Shaping an antibody against a Rhodohalobacter plasmid stabilization protein

The target is a plasmid stabilization protein from Rhodohalobacter, or possibly one domain of it: MASREVIWTKTAAKQRRFILKYWVEKTGSSDFSLSLLYESEERIDQLLSHPYSGQKADYPDTRVLSLGHFSIFYKIIKNNIVITAFWDNRQDPKKLIKELRKEE

The starting binder is an antibody Fv: VH: EVQLLESGGGLVQPGGSLRLTCATSGFSLSSAVLSWVRQAPGKGLEWVSSYWGHLLSAYYADSVKGRFTISRDNSKSTLSLHMNSLRAEDSALYFCAKTELRKGESPRFDSWGQGTLVTVSS VL: DIQMTQSPSTLSASVGDRVTITCRASQSISKHLAWYQQKPGKAPKLLIYTASNLQSGVPSRFSGSGSGTEFTLTISSLQPDDFATYYCQHMDIVSATFGQGTKVEIK

Computed backbone of the complex, before any changes:
């Protein structure tokens, strides 16, 4: 009945923005960042049809999509996809847990 | 069908302010990339500002940074350009343009409005 | 800070001529380049995106090529409707840049 939507938390949106901007500045080119933006949007859009396709994460009621060296964490709340983190897998896992707790 | 319609142009004194509005229809504004591009009389195209909906982020050309602010109102399907501290060199026809993002394709301005004229006269 | 330089700034041609316009980027932009046509008093019209992809509704006499720093727009047989100003353009997440334009005039 109600359509499913994708909702970005402020934390997850900031994390993706930081990563995209970082790689534009580091490489002097937007190629990697544009590719990452497109691929992340495509993978997240697939959740609209297959919301449980992400692997269960080691955090309550949270699932994860792998995207190269990055992970996209999400919850399903009232049939909506809520993106809770956009994470560089090379970072300290304890920092990830702190960020996920912020989104409850 | 995508439609973009600019308004709010006019004659202003140097140092003055204007608000341009781009009315949009035929696409979802919340995830769109929308831009302002200007063209001074007899001159080429100059990018002014973009709003990237996916990033909730605005970007500006160096020539307008700190003076211009872009904003979006999803409920009214509008994008606005708030222009302050206007200078003679800001005189131009201001276009609103849309970018559709697709995997494997370059970002580009695939839809344009007809423009609204801003004249900053000394 | 990517700069786009077009050449020539103006060219004179006759109907039926093959026309080539070049665009040079100050650093590699891969294939992230578009071409636009603009007639006086009108908004620009997208012709080519991703360096070589023809936009829907654009006549097949228009073609684009190039990658990295060097790009060309070619009109294989110039028609009366093709007398206009042409712009190359690069866009990324933080900015967009146009070439200075090439005016194609009747000889």
């Amino acid at each position: 009945m109600a359509s499913r939507e994708v909702i970005w938390t402020k934390t997850a949106a900031k994390q993706r923005r930081f990563i995209l901007k970082y790689w534009v500045e580091k490489t002097g080119s937007s190629d990697f960042s544009l590719s990452l933006l497109y691929e992340s949007e495509e993978r997240i859009d697939q959740l609209l049809s297959h919301p449980y396709s992400g692997q269960k994460a080691d955090y309550p009621d949270t699932r994860v999509l792998s995207l190269g060296h990055f992970s996209i964490f999400y919850k399903i709340i009232k049939n909506n996809i809520v993106i809770t983190a956009f994470w560089d897998n090379r970072q300290d896992p304890k920092k990830l847990i702190k960020e996920l707790r912020k989104e409850e | 069908e995508v439609q973009l319609l600019e308004s709010g142009g006019g004659l202003v004194q140097p140092g003055g302010s204007l608000r341009l509005t781009c009315a949009t229809s035929g696409f979802s504004l919340s995830s769109a990339v929308l831009s302002w591009v200007r063209q001074a009389p007899g001159k080429g195209l100059e990018w002014v500002s973009s709003y990237w909906g996916h990033l909730l982020s605005a970007y500006y050309a160096d020539s307008v940074k700190g003076r211009f602010t872009i904003s979006r109102d999803n409920s009214k399907s509008t994008l606005s350009l708030h222009m302050n501290s206007l200078r003679a060199e800001d005189s131009a026809l201001y276009f609103c343009a849309k970018t559709e993002l697709r995997k494997g394709e370059s970002p580009r301005f695939d839809s344009w409005g007809q423009g609204t004229l801003v004249t900053v006269s000394s | 800070d990517i700069q786009m330089t077009q050449s020539p700034s103006t060219l004179s041609a006759s109907v039926g001529d093959r026309v080539t316009i070049t665009c040079r980027a100050s650093q590699s932009i891969s294939k992230h380049l578009a071409w636009y046509q603009q007639k006086p008093g009108k908004a620009p019209k997208l012709l080519i995106y991703t360096a070589s992809n023809l936009q829907s509704g654009v006549p097949s006499r228009f073609s684009g090529s190039g990658s990295g720093t060097e790009f060309t727009l070619t009109i294989s047989s110039l028609q009366p409707d093709d007398f206009a100003t042409y712009y190359c353009q690069h866009m990324d997440i933080v900015s967009a840049t146009f070439g200075q334009g090439t005016k194609v005039e009747i000889k």

The site is largely helical, with nonpolar L20, L34 and L37 and aromatic Y38 among charged residues such as R16, R17, D31 and E41. Target residues have no prefix, while H: and L: mark the antibody's heavy and light chains, each numbered sequentially. All structures here are modeled, so every effect on binding is a prediction, not a measurement.

H:S106, in CDR-H3, has no stable contact with the target. What does H:S106H do? Predicted binding is essentially unchanged, and the starting sequence remains the working design. The histidine reaches L34, but that contact appears to add little.

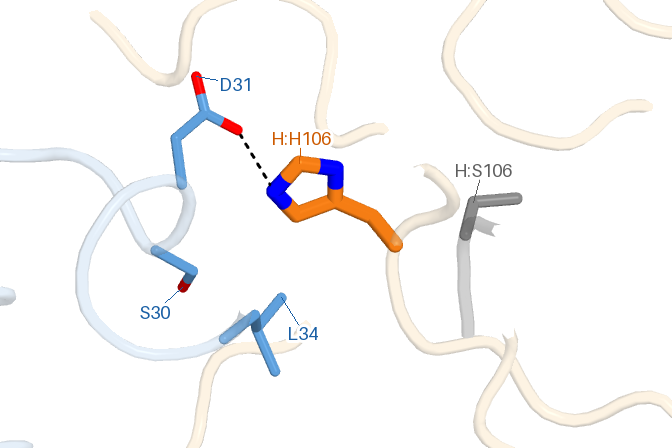
H:S106H is shown with the old side chain in gray, the new one in orange, and target residues S30, D31 and L34 in blue. Only one of the repeated predictions is pictured each time, with dashes for its possible hydrogen bonds; a bond that most other predictions lack is treated as absent in the text.

In CDR-H2, H:H54 rests against E41 and makes a backbone hydrogen bond to R16. How does H:H54N fare? It outperforms in silico and becomes the working design. Asparagine keeps both contacts, adds a hydrogen bond to E41 and packs against W8. Its compact amide probably suits the acidic partner, although contacts also shift elsewhere, with H:L55 gaining R16 and H:K103 losing a salt bridge to E42.

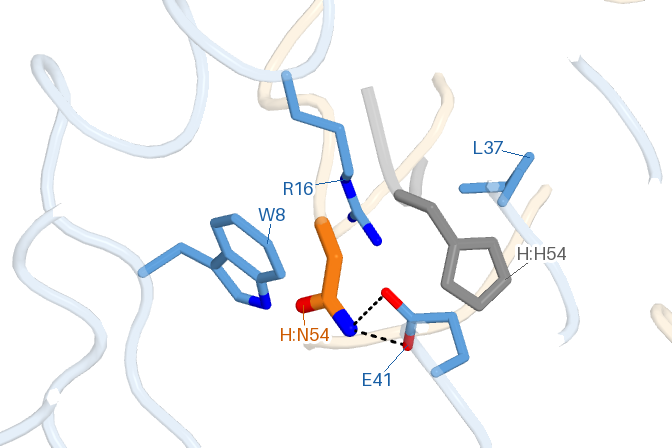
H:H54N is shown with W8, R16, L37 and E41.

H:K103, in CDR-H3, lies against Y38 and now forms a salt bridge with E39. What follows from H:K103P? Predicted binding is reduced, so lysine stays. This candidate cannot be placed reliably on the target, which leaves its contacts unknown. Removing the charge or constraining the loop's backbone could be responsible.

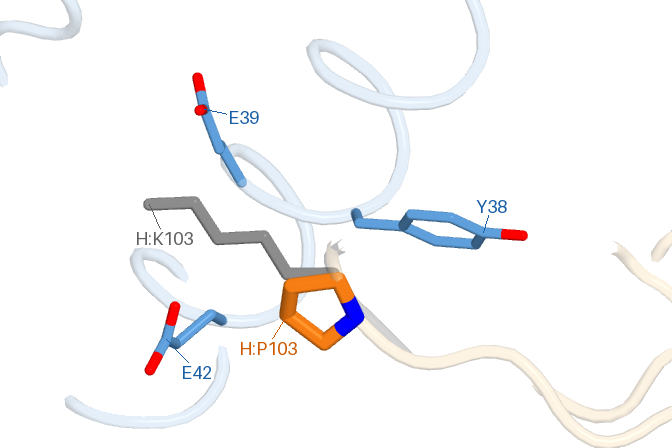
H:K103P is shown with Y38, E39 and E42.

L:V94, in CDR-L3, makes no consistent target contact. Does L:V94F matter? The edit is computed to be favorable and is carried forward. The ring meets K21 and V24, suggesting that a larger side chain reaches nonpolar surface, including the lysine's hydrocarbon stem, that valine cannot.

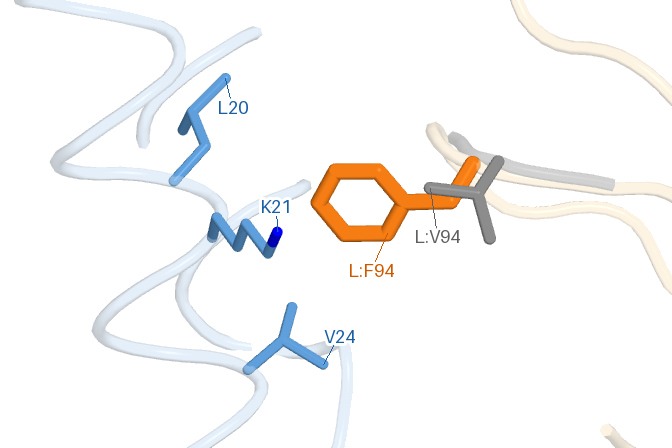
L:V94F appears beside L20, K21 and V24.

H:S57 in CDR-H2 leans on R17, while H:E105 in CDR-H3 has no regular target partner. What happens with H:S57A and H:E105Q together? Predicted binding is improved, and both enter the working design. Alanine only grazes R17, and glutamine still finds no partner. The contacts do not explain the gain, and neither edit can be credited alone.

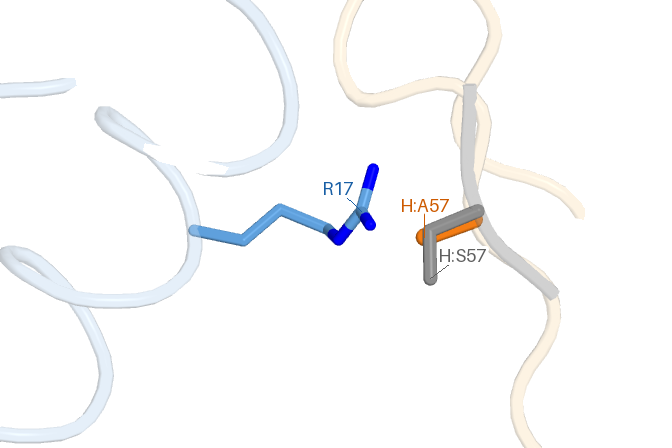
H:S57A appears beside R17.

In the working design, H:L101 of CDR-H3 packs against L37. How does its isomer compare in H:L101I? The two perform about equally in silico, and leucine is retained. Isoleucine gives up L37 and just brushes Y38, so that particular contact with L37 seems dispensable.

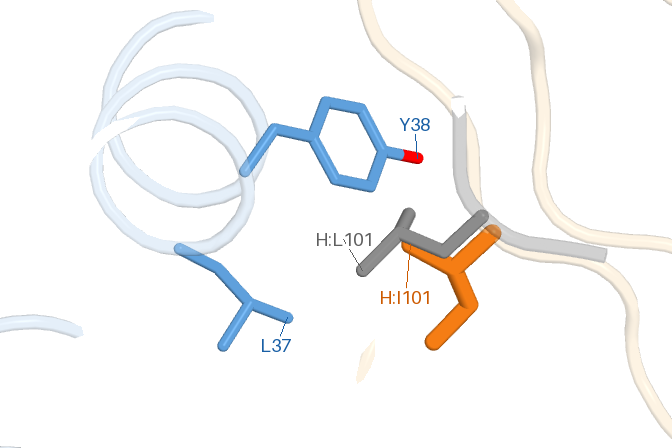
H:L101I is drawn with L37 and Y38.

What if the same leucine beside L37 undergoes H:L101V? This candidate underperforms in silico and is set aside. Valine also just brushes Y38, and H:L55 loses its packing on R16. Since isoleucine shares valine's branching near the backbone, the smaller size or the change at R16 is the likelier cause.

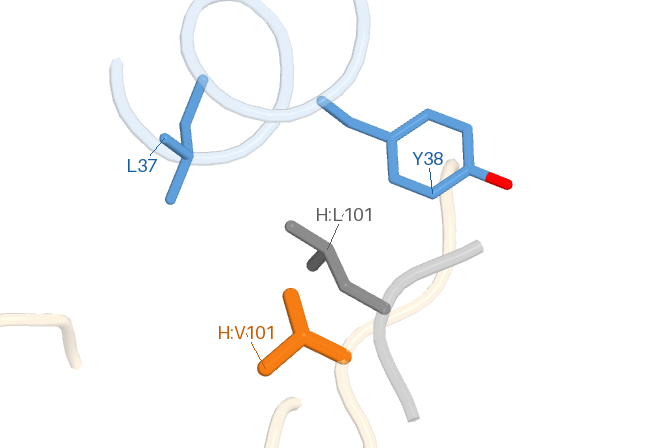
H:L101V is drawn with L37 and Y38.

H:L55, in CDR-H2, sits among R16, R17, L20 and L37, with a backbone hydrogen bond to R17. What is the effect of H:L55W? Predicted binding is sharply reduced, so leucine stays. Tryptophan keeps most of these contacts and trades R16 for A13, but L:I93 loses both L20 and L37. The bulky ring probably crowds a patch that the two antibody chains share.

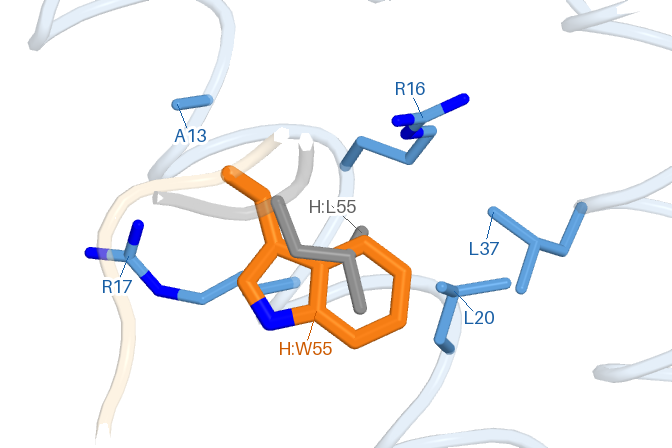
H:L55W is shown among A13, R16, R17, L20 and L37.

Back in CDR-L3, L:F94 rests on K21 and V24. What does adding a hydroxyl through L:F94Y bring? The candidate outperforms in silico and becomes the working design. Tyrosine preserves the ring's packing and hydrogen bonds to the K21 backbone. That bond plausibly accounts for the gain, even though L:I93 loses touch with L37.

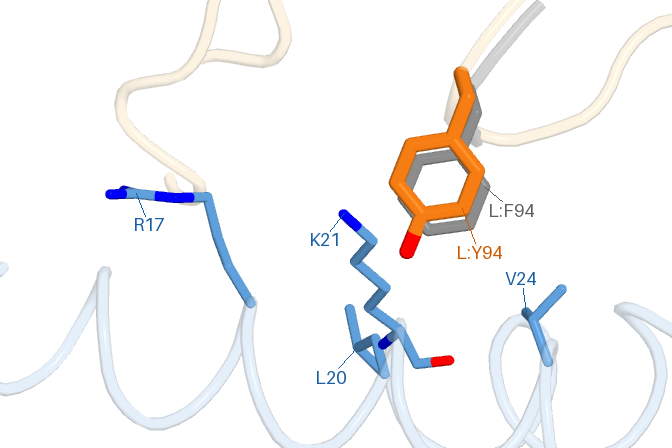
L:F94Y is shown with R17, L20, K21 and V24.

H:L29, in CDR-H1, has no lasting contact with the target. Does H:L29F change anything? Predicted binding stays about level, and the edit is not kept. Phenylalanine does not engage the target either, and although L:I93 regains L37, no clear benefit follows.

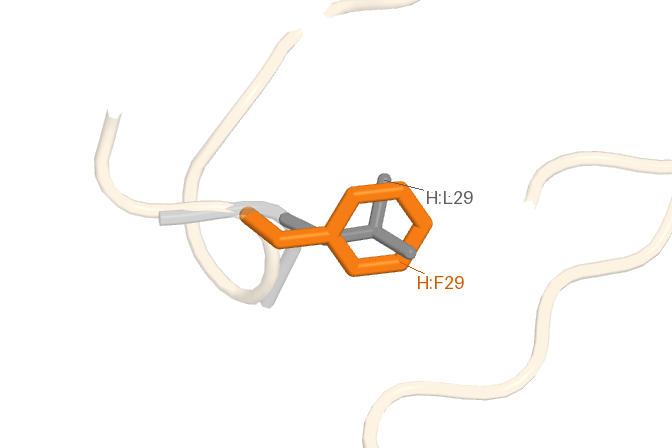
H:L29F is shown with no target residue near enough to draw.

H:S31 in CDR-H1 also lacks a steady partner, while L:Y94 touches K21 and V24 and bonds to the K21 backbone. How does H:S31T combined with L:Y94F perform? The pair is computed to be unfavorable and is dropped. Threonine makes no stable contact, and phenylalanine keeps the packing without the hydrogen bond. Elsewhere, H:A57 gains R17 while H:L55 loses R16 and L37. The earlier comparison of the two rings points to the missing hydroxyl, though a contribution from threonine cannot be excluded.

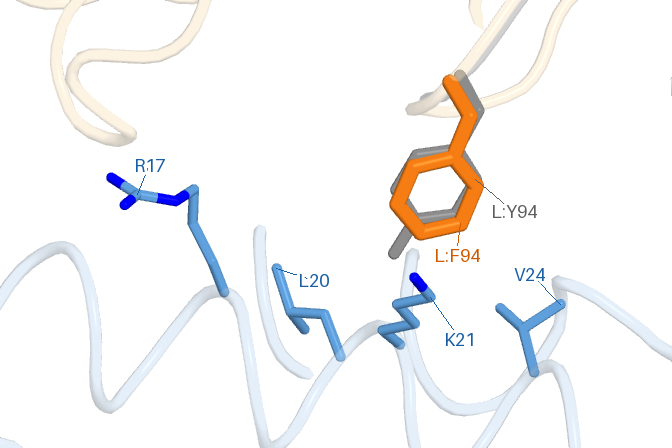
L:Y94F is shown with R17, L20, K21 and V24.

H:N54 packs against W8 and E41, hydrogen bonds to E41 and makes a backbone hydrogen bond to R16. What comes of H:N54F? It underperforms by a wide margin in silico, and asparagine remains. Phenylalanine retains the backbone bond and touches L37 and E41, but loses W8 and cannot hydrogen bond to E41. A nonpolar ring is probably a poor neighbor for that carboxylate.

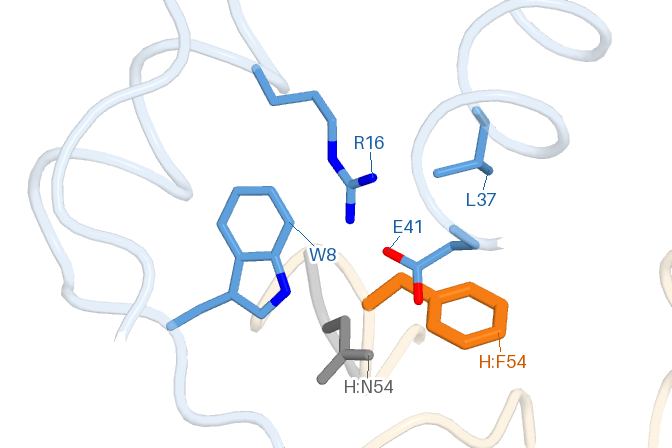
H:N54F appears with W8, R16, L37 and E41.

And if this asparagine, next to W8, R16 and E41, gives way to a charged residue in H:N54E? The edit is computed to be strongly unfavorable and is discarded. Glutamate forms a salt bridge with R16 and touches L37, but brings its negative charge close to E41. The binder shifts, and both H:L55 and H:L56 lose contacts. Repulsion and disturbed packing likely outweigh the new salt bridge.

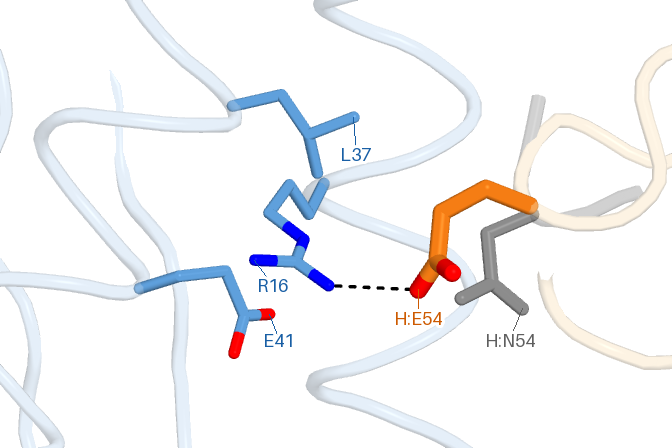
H:N54E appears with R16, L37 and E41, with the old binder laid onto the new pose.

Further along CDR-H2, H:L56 covers W8 and A13. What does H:L56A do? Predicted binding falls steeply, so leucine is kept. Alanine leaves both partners and only skims R17, while H:N54 also loses W8. New CDR-H3 bonds to E42 and Y38 apparently cannot make up for the lost nonpolar packing.

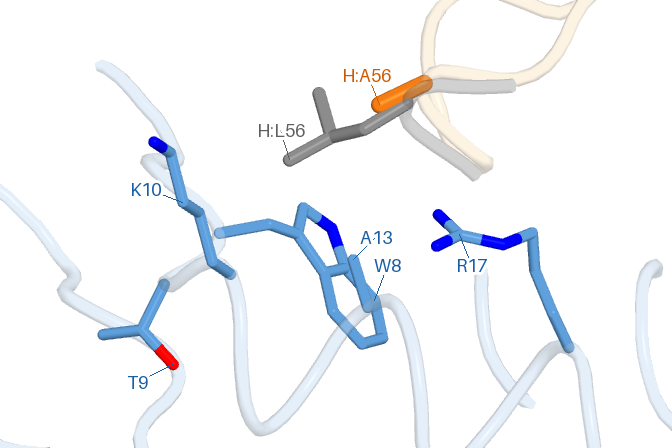
H:L56A is drawn with W8, T9, K10, A13 and R17.

How does H:L56A fare alongside H:N54L, changing both the leucine on W8 and A13 and the asparagine at W8, R16 and E41? The candidate greatly underperforms the working design in silico, and neither edit is adopted. H:L54 keeps the backbone bond to R16 and touches E41 without a hydrogen bond, H:A56 hardly reaches R17, and H:L55 loses R16 and L37. Because H:L56A is so costly alone, the share due to H:N54L is unclear.

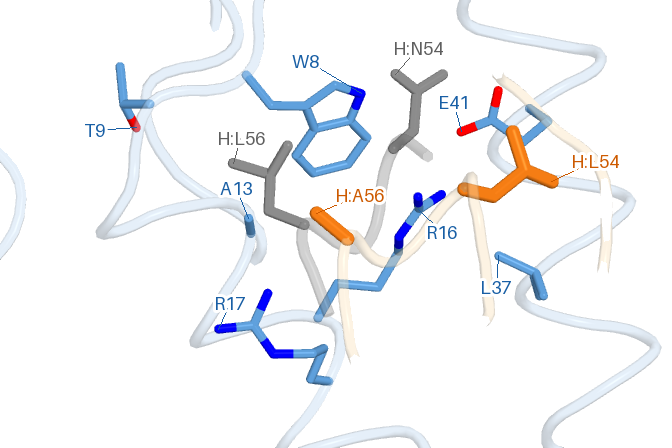
H:N54L and H:L56A are drawn with W8, A13, R16, R17, L37 and E41.

What about H:L56P at that same contact with W8 and A13? Predicted binding is greatly reduced, and the working design stands. Proline makes a backbone hydrogen bond to R17 but covers neither former partner. H:N54 loses W8, and H:L55 loses R16 and L20. As with alanine, insufficient reach is a likely cause, and proline may also distort the loop.

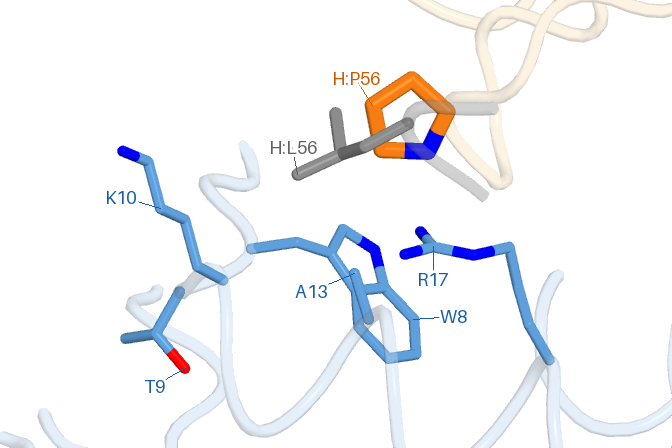
H:L56P is drawn with W8, T9, K10, A13 and R17.

The best design overall carries H:H54N, H:S57A, H:E105Q and L:V94Y. Its interface is modeled with confidence, and it far outperforms the start in silico: VH: EVQLLESGGGLVQPGGSLRLTCATSGFSLSSAVLSWVRQAPGKGLEWVSSYWGNLLAAYYADSVKGRFTISRDNSKSTLSLHMNSLRAEDSALYFCAKTELRKGQSPRFDSWGQGTLVTVSS VL: DIQMTQSPSTLSASVGDRVTITCRASQSISKHLAWYQQKPGKAPKLLIYTASNLQSGVPSRFSGSGSGTEFTLTISSLQPDDFATYYCQHMDIYSATFGQGTKVEIK

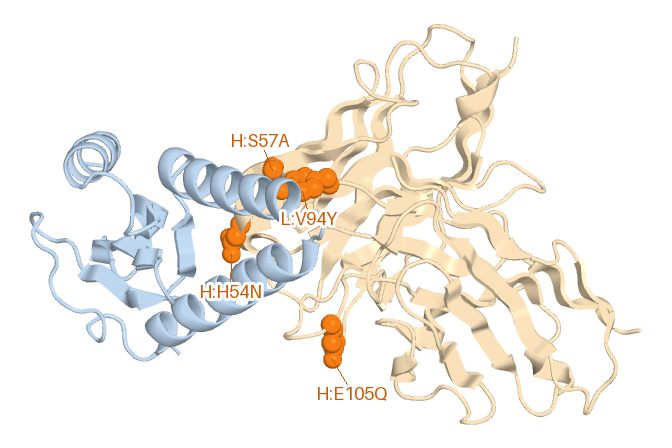
The final complex is shown with the target in pale blue, the binder in pale orange, and side chains that differ from the start as orange spheres.

Against this target, the predictions favor a closely fitted CDR-H2. That means a small hydrogen-bonding side chain at H:54 facing E41, leucine at H:55 among R16, R17, L20 and L37, and leucine at H:56 over W8 and A13. At L:94 they favor an aromatic ring on K21 and V24, preferably tyrosine, which also bonds to the K21 backbone. H:A57 and H:Q105 are favored as a pair, for reasons the contacts leave open.

The rest of the modeled interface places H:W52, H:L101, H:K103, H:P107 and L:I93 along L34, L37 and Y38, with L:S30 and L:H32 hydrogen bonding to D31. The predictions argue against a nonpolar ring or a negative charge at H:54, tryptophan's bulk at H:55, short side chains at H:56, valine at H:101 and proline at H:103.